The target is a phasin domain-containing protein from Candidatus Accumulibacter.

Target sequence: MNREELRDQLLAPVLQWTRLGRQTSRLMTASTAVISYRSRRLLRAGALTRRADWAEAAQMAREKVEVPLESATAMAAAMLPVMQQFWTHAGQSMLACTSDSLSLACSRNSEQFRERQAELGTTLINVTVGWFRLLGSVADVASQGVAPVLRQVQANAARLEKR

Starting binder sequence: LAELFKKILDKIDDGDFVDFFDAVREAVFDSLSKGREDEVTEIVDVVLDYIDKKKEKNGKDSPSSDADILVLIAALSGAVVEFQKKASN

Every structure here is computed, and every verdict on binding is a prediction drawn from a modeled interface, not a measurement.

What does D66Q do in the binder's helix 4, where Asp66 rests against target Ile125? Predicted affinity rises, and this candidate becomes the incumbent, the design that further swaps build on. Gln66 keeps that contact, meets target Gly121, and hydrogen-bonds to Thr122 and the Ala118 backbone. Its longer, neutral side chain probably reaches partners that aspartate cannot.

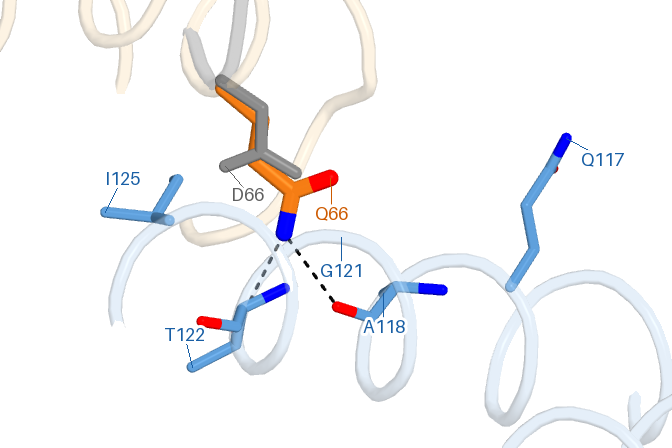
D66Q, with the old side chain gray, the new one orange, and target residues including Ala118, Thr122 and Ile125 blue. The close-ups each come from a single predicted structure, whose polar contacts are dashed; only those that persist from model to model count as bonds in the text.

How does E37W+V80W fare? Binder Glu37, in helix 3, touches target Leu15 and forms a salt bridge with Arg22, while binder Val80, in helix 4, lies against target Val14 and Trp17. Predicted affinity falls sharply. Trp37 loses the salt bridge, Trp80 retains only Trp17, and binder Gln84 loses its hold on that residue. The bulky rings may fit poorly, though neither can be blamed alone.

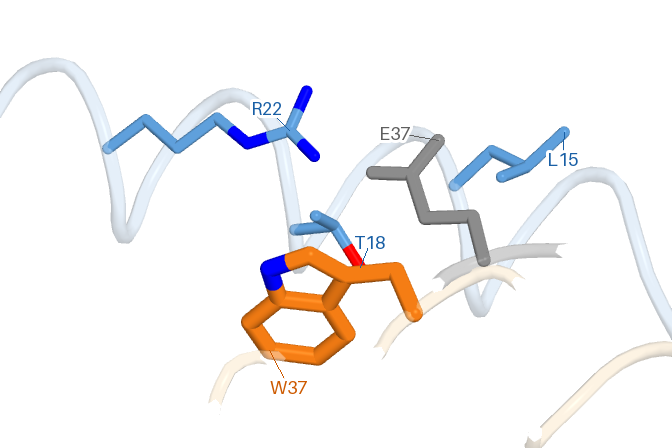
E37W beside target Leu15, Thr18 and Arg22.

What about E37P+D52S, which replaces helix 3 acids paired with target Arg22 and Arg3, respectively? The combination is predicted to be harmless, and the incumbent stays. Both new residues only graze the target, but binder Ser77 gains contact with target Phe132, and binder Gln84 shifts its hydrogen bond to the target's Gly21 backbone. The lost salt bridges may be dispensable, or offset by these changes.

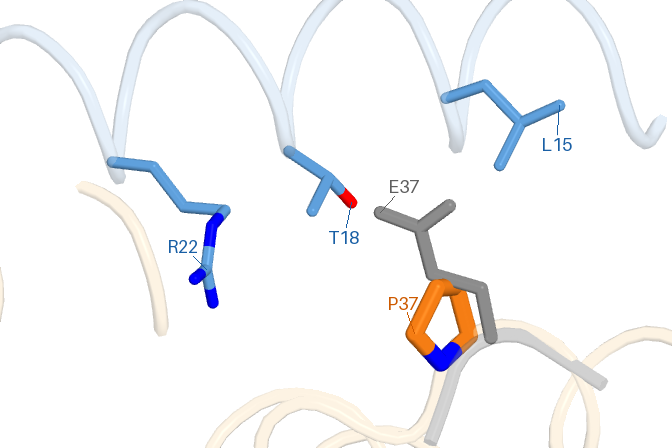
E37P near target Leu15, Thr18 and Arg22.

Binder Ile73 sits against target Leu10, Thr128 and Phe132, and binder Ala87, farther along helix 4, against target Gly21, so what follows from I73T+A87I? Predicted affinity holds about level, and neither swap is kept. Thr73 gives up only Thr128, while Ile87 still meets Gly21. Threonine's methyl group may preserve enough nonpolar contact.

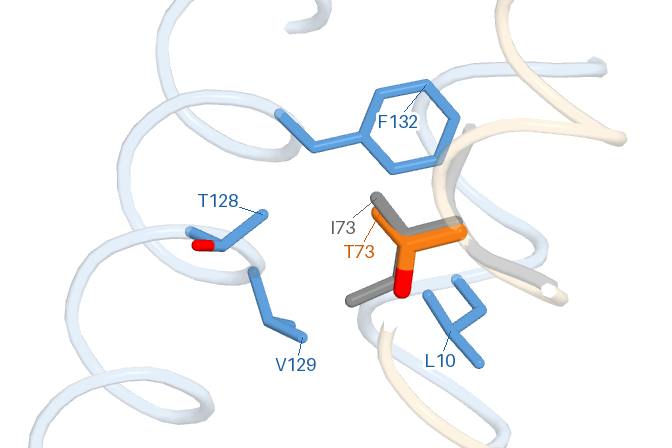
I73T among target Leu10, Thr128, Val129 and Phe132.

What happens with Q66N+S77P in helix 4? Binder Gln66 hydrogen-bonds to target Ala118 and Thr122, and binder Ser77 just brushes target Phe132. This candidate is predicted to be very harmful. The binder cannot be placed reliably on the target, so there are no contacts to read. Proline lacks a backbone amide hydrogen and may disrupt the helix.

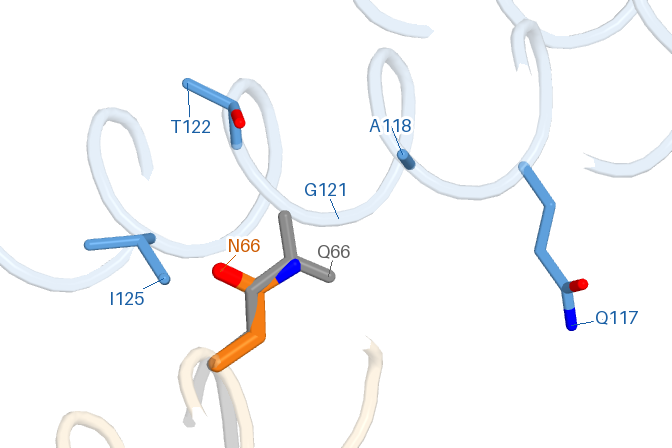
Q66N, from Q66N+S77P, with target Ala118, Thr122 and Ile125.

And Q66N alone, which changes the same hydrogen-bonding glutamine? Predicted affinity falls, though less steeply, suggesting that proline adds damage of its own. Asn66 touches target Ile125 but loses the bonds to Ala118 and Thr122, and binder Ile69 parts from target Leu6. An amide one carbon shorter apparently lacks the reach.

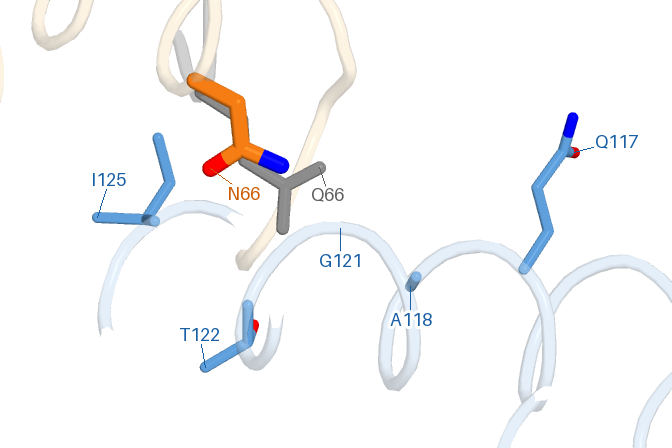
Q66N alone, with target Ala118, Gly121, Thr122 and Ile125.

How does Q66N+L72M compare, changing both Gln66 and binder Leu72, a helix 4 contact for target Leu10? It is predicted to be harmful. Met72 still meets Leu10, but Asn66 again holds only target Ile125, making the missing hydrogen bonds a likely cause.

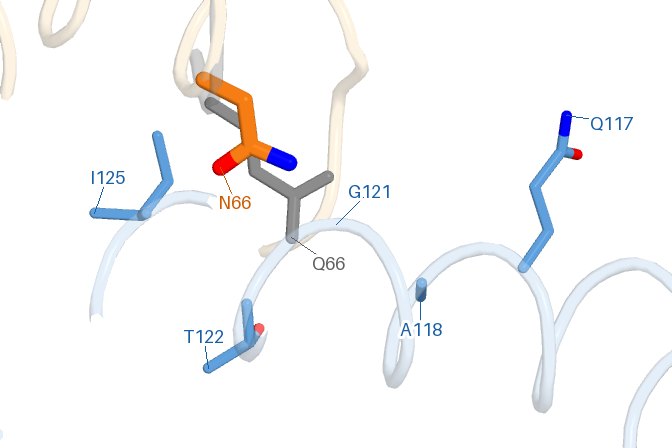
Q66N, from Q66N+L72M, near target Ala118, Thr122 and Ile125.

What of Q66N+S77A, which pairs that swap with alanine where binder Ser77 skims target Phe132? Predicted affinity falls, so the incumbent keeps Gln66. Ala77 remains a faint contact, and Asn66 lacks glutamine's bonds. A helix-friendly alanine does not seem to make up for them.

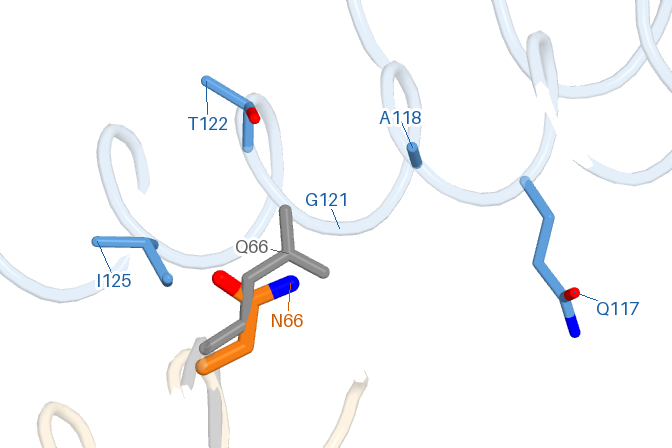
Q66N, from Q66N+S77A, beside target Ala118, Thr122 and Ile125.

Does A87Q matter, where binder Ala87 meets target Gly21? The swap is predicted to be harmless but is not adopted. Gln87 reaches target Ser25 as well as Gly21, while binder Leu76 loses target Phe132. This end of helix 4 seems to have room for a longer side chain.

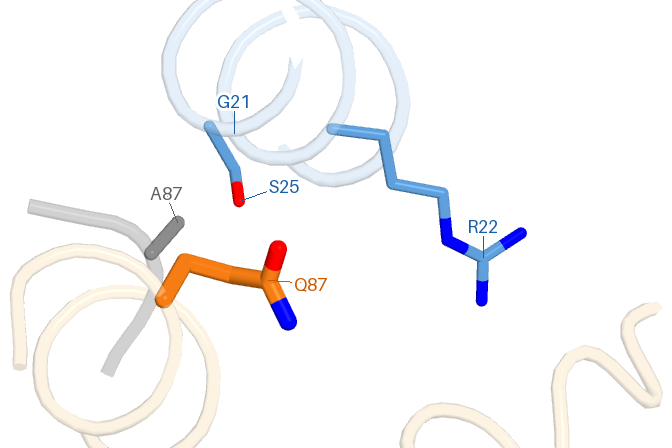
A87Q with target Gly21, Arg22 and Ser25.

What comes of G35Q+L70Q? Binder Gly35, in a loop, grazes target Arg22, and binder Leu70, in helix 4, leans on target Ile125 and Thr128. Predicted affinity is essentially unchanged, and the incumbent stands. Gln35 stays marginal, while Gln70 keeps leucine's contacts and hydrogen-bonds to target Thr128 and the Leu124 backbone. Those bonds may only repay the cost of stripping water from the amide.

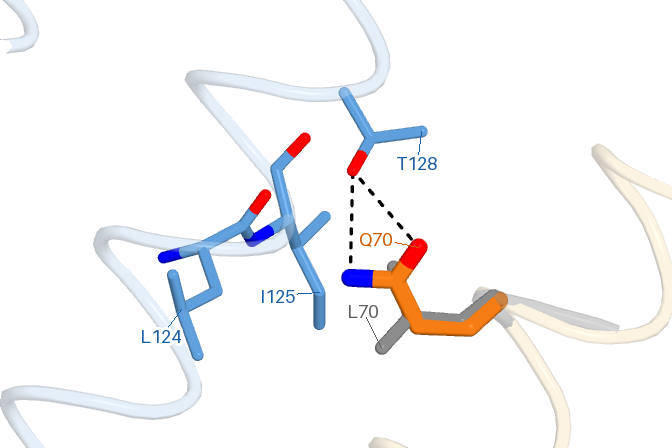
L70Q against target Leu124, Ile125 and Thr128.

Where does D61F+A87N lead, given that the binder's loop residue Asp61 lightly touches target Ala118 and Thr122, and its Ala87 touches target Gly21? The pair is predicted to be harmful. Phe61 finds no stable partner, Asn87 makes only glancing contacts, and binder Asp52 and Leu76 lose target Arg3 and Phe132, respectively. An unpartnered aromatic ring or asparagine's weak helix preference could be responsible.

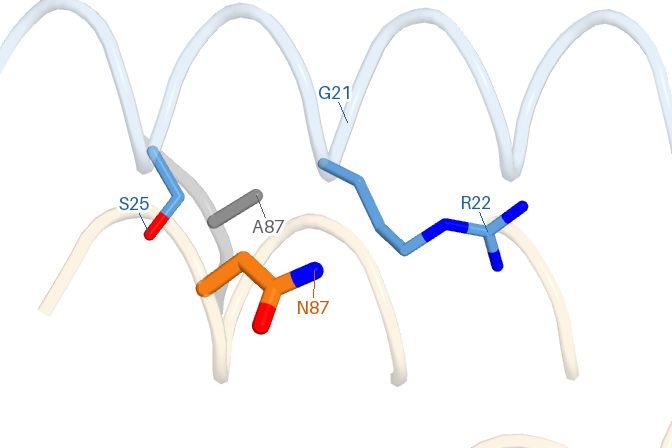
A87N near target Gly21, Arg22 and Ser25.

In helix 2, binder Leu32 contacts target Val14 and Thr18, so what does L32M change? Predicted affinity stays about the same, and leucine remains. Met32 trades Thr18 for target Trp17. Elsewhere, binder Glu37 gains a salt bridge to target Arg19 as binder Asp45 loses its bridge to target Arg3, so gains and losses may cancel.

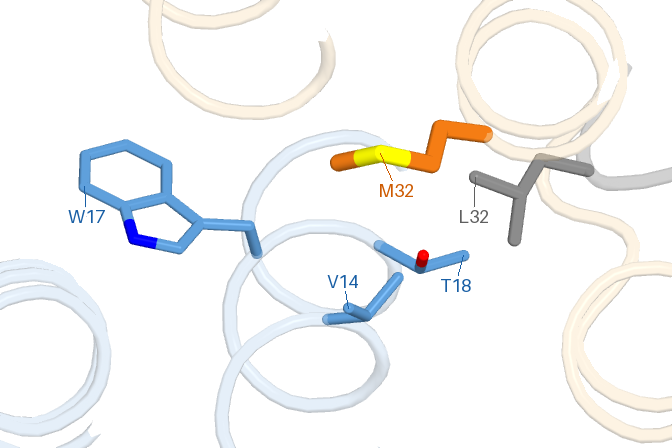
L32M beside target Val14, Trp17 and Thr18.

How does E37D affect the binder's contacts from Glu37 to target Leu15 and Arg22? This candidate is predicted to be harmless, without displacing the incumbent. Asp37 preserves both the packing and the salt bridge, suggesting that either acid can span the gap.

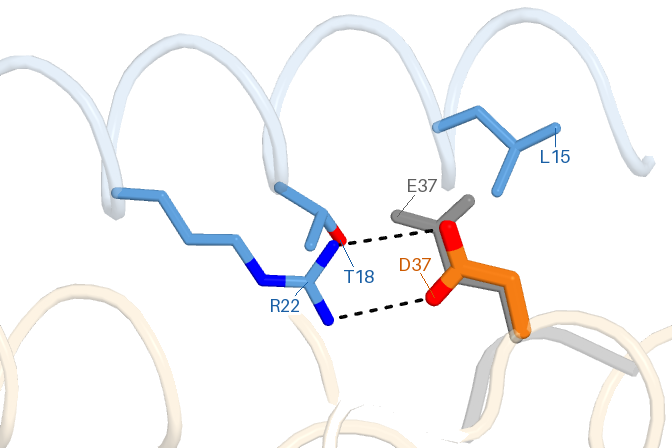
E37D with target Leu15, Thr18 and Arg22.

What does V44M do in helix 3, where binder Val44 touches target Leu11? There is no clear change in predicted affinity, and valine is retained. Met44 lies against target Arg7 and Leu10 instead, apparently relocating the packing without improving it.

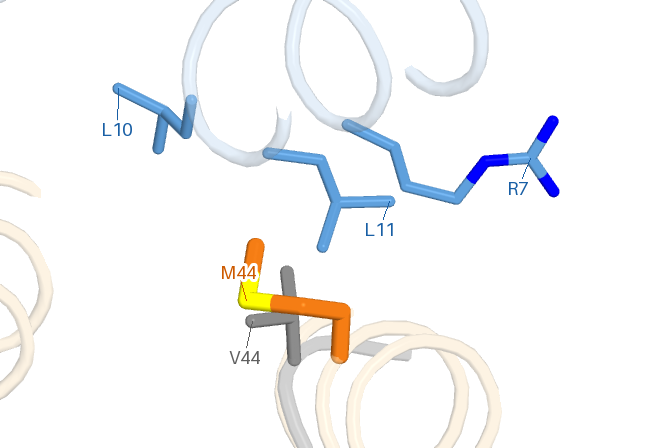
V44M among target Arg7, Leu10 and Leu11.

What is the effect of F17Y+V80I? Binder Phe17, in helix 2, has no lasting contact with the target, while binder Val80 meets target Val14 and Trp17. The pair is predicted to be helpful, and both swaps enter the incumbent. Tyr17 likewise finds no steady partner, whereas Ile80 keeps valine's contacts and adds target Phe132. Isoleucine may fill a nonpolar space that suits tryptophan poorly, but no candidate separates its effect from tyrosine's.

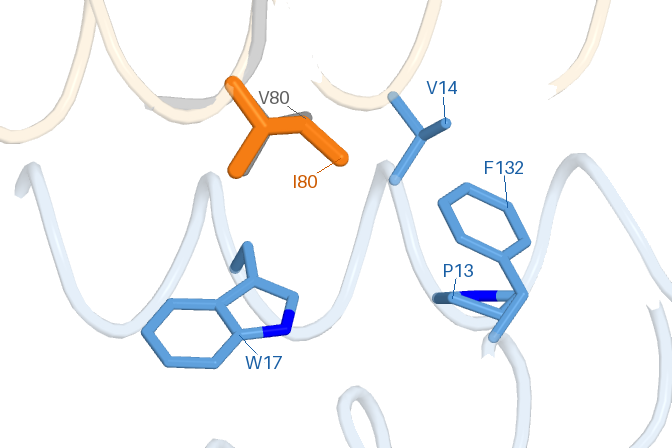
V80I against target Pro13, Val14, Trp17 and Phe132.

How does D45Q+L48Y play out in helix 3? Binder Asp45 forms salt bridges with target Arg3 and Arg7, and binder Leu48 rests on that same Arg7. Predicted affinity falls a long way, and the candidate is dropped. Gln45 touches Arg7 but loses the bridges. Tyr48 spreads across target Arg3, Leu6, Arg7 and Leu10 and bonds to the Arg3 backbone, while binder Ile69 and Leu72 lose target Leu6 and Leu10, respectively. Lost charge, crowding by the ring, or both may explain the result.

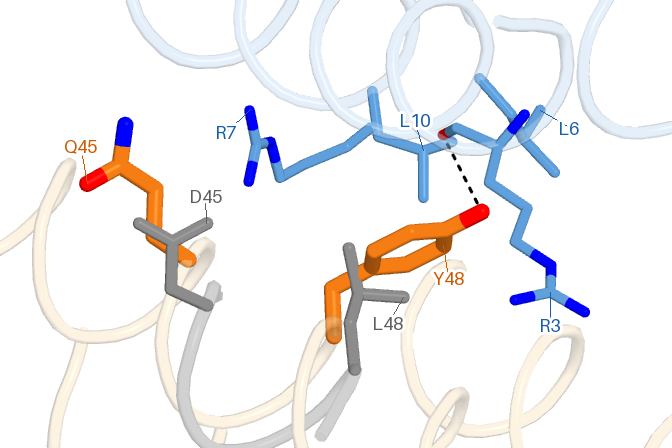
D45Q+L48Y with target Arg3, Leu6, Arg7 and Leu10.

The best design overall carries D66Q+F17Y+V80I. Its interface is modeled with confidence, and it is predicted to bind far better than the starting binder.

Final binder sequence: LAELFKKILDKIDDGDYVDFFDAVREAVFDSLSKGREDEVTEIVDVVLDYIDKKKEKNGKDSPSSQADILVLIAALSGAIVEFQKKASN

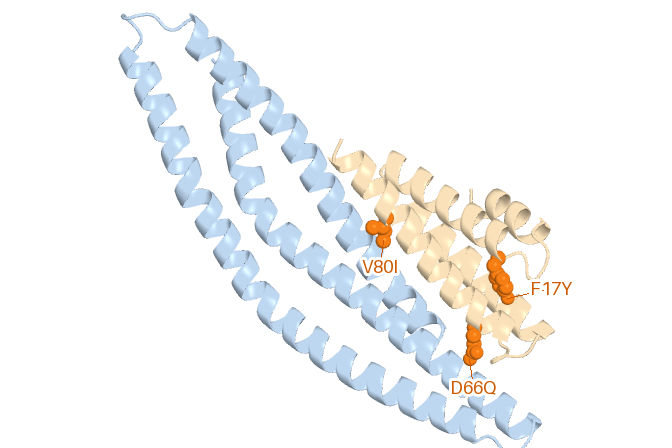
The whole final complex, with the target pale blue, the binder pale orange, and side chains that differ from the start as orange spheres.

The predictions favor a binder that lays a nonpolar stripe of helix 4, formed by Ile69, Leu70, Leu72, Ile73, Leu76 and Ile80, across target Leu6, Leu10, Val14, Trp17, Ile125 and Phe132. At binder position 66 they favor glutamine, long enough to hydrogen-bond to target Ala118 and Thr122. At position 80 they favor a medium-sized aliphatic side chain, although isoleucine's gain appears only alongside F17Y. On helix 3, binder Asp45, Asp49 and Asp52 complement the positive patch at target Arg3 and Arg7, with Asp45 and the neighboring Leu48 best left together.

Binder positions 32, 35, 37, 44, 52, 70, 73 and 87 each tolerate some change without predicted gain. The predictions argue against asparagine at 66, proline at 77, and the combinations E37W+V80W, D61F+A87N and D45Q+L48Y, each of which removes an acid and introduces aromatic bulk.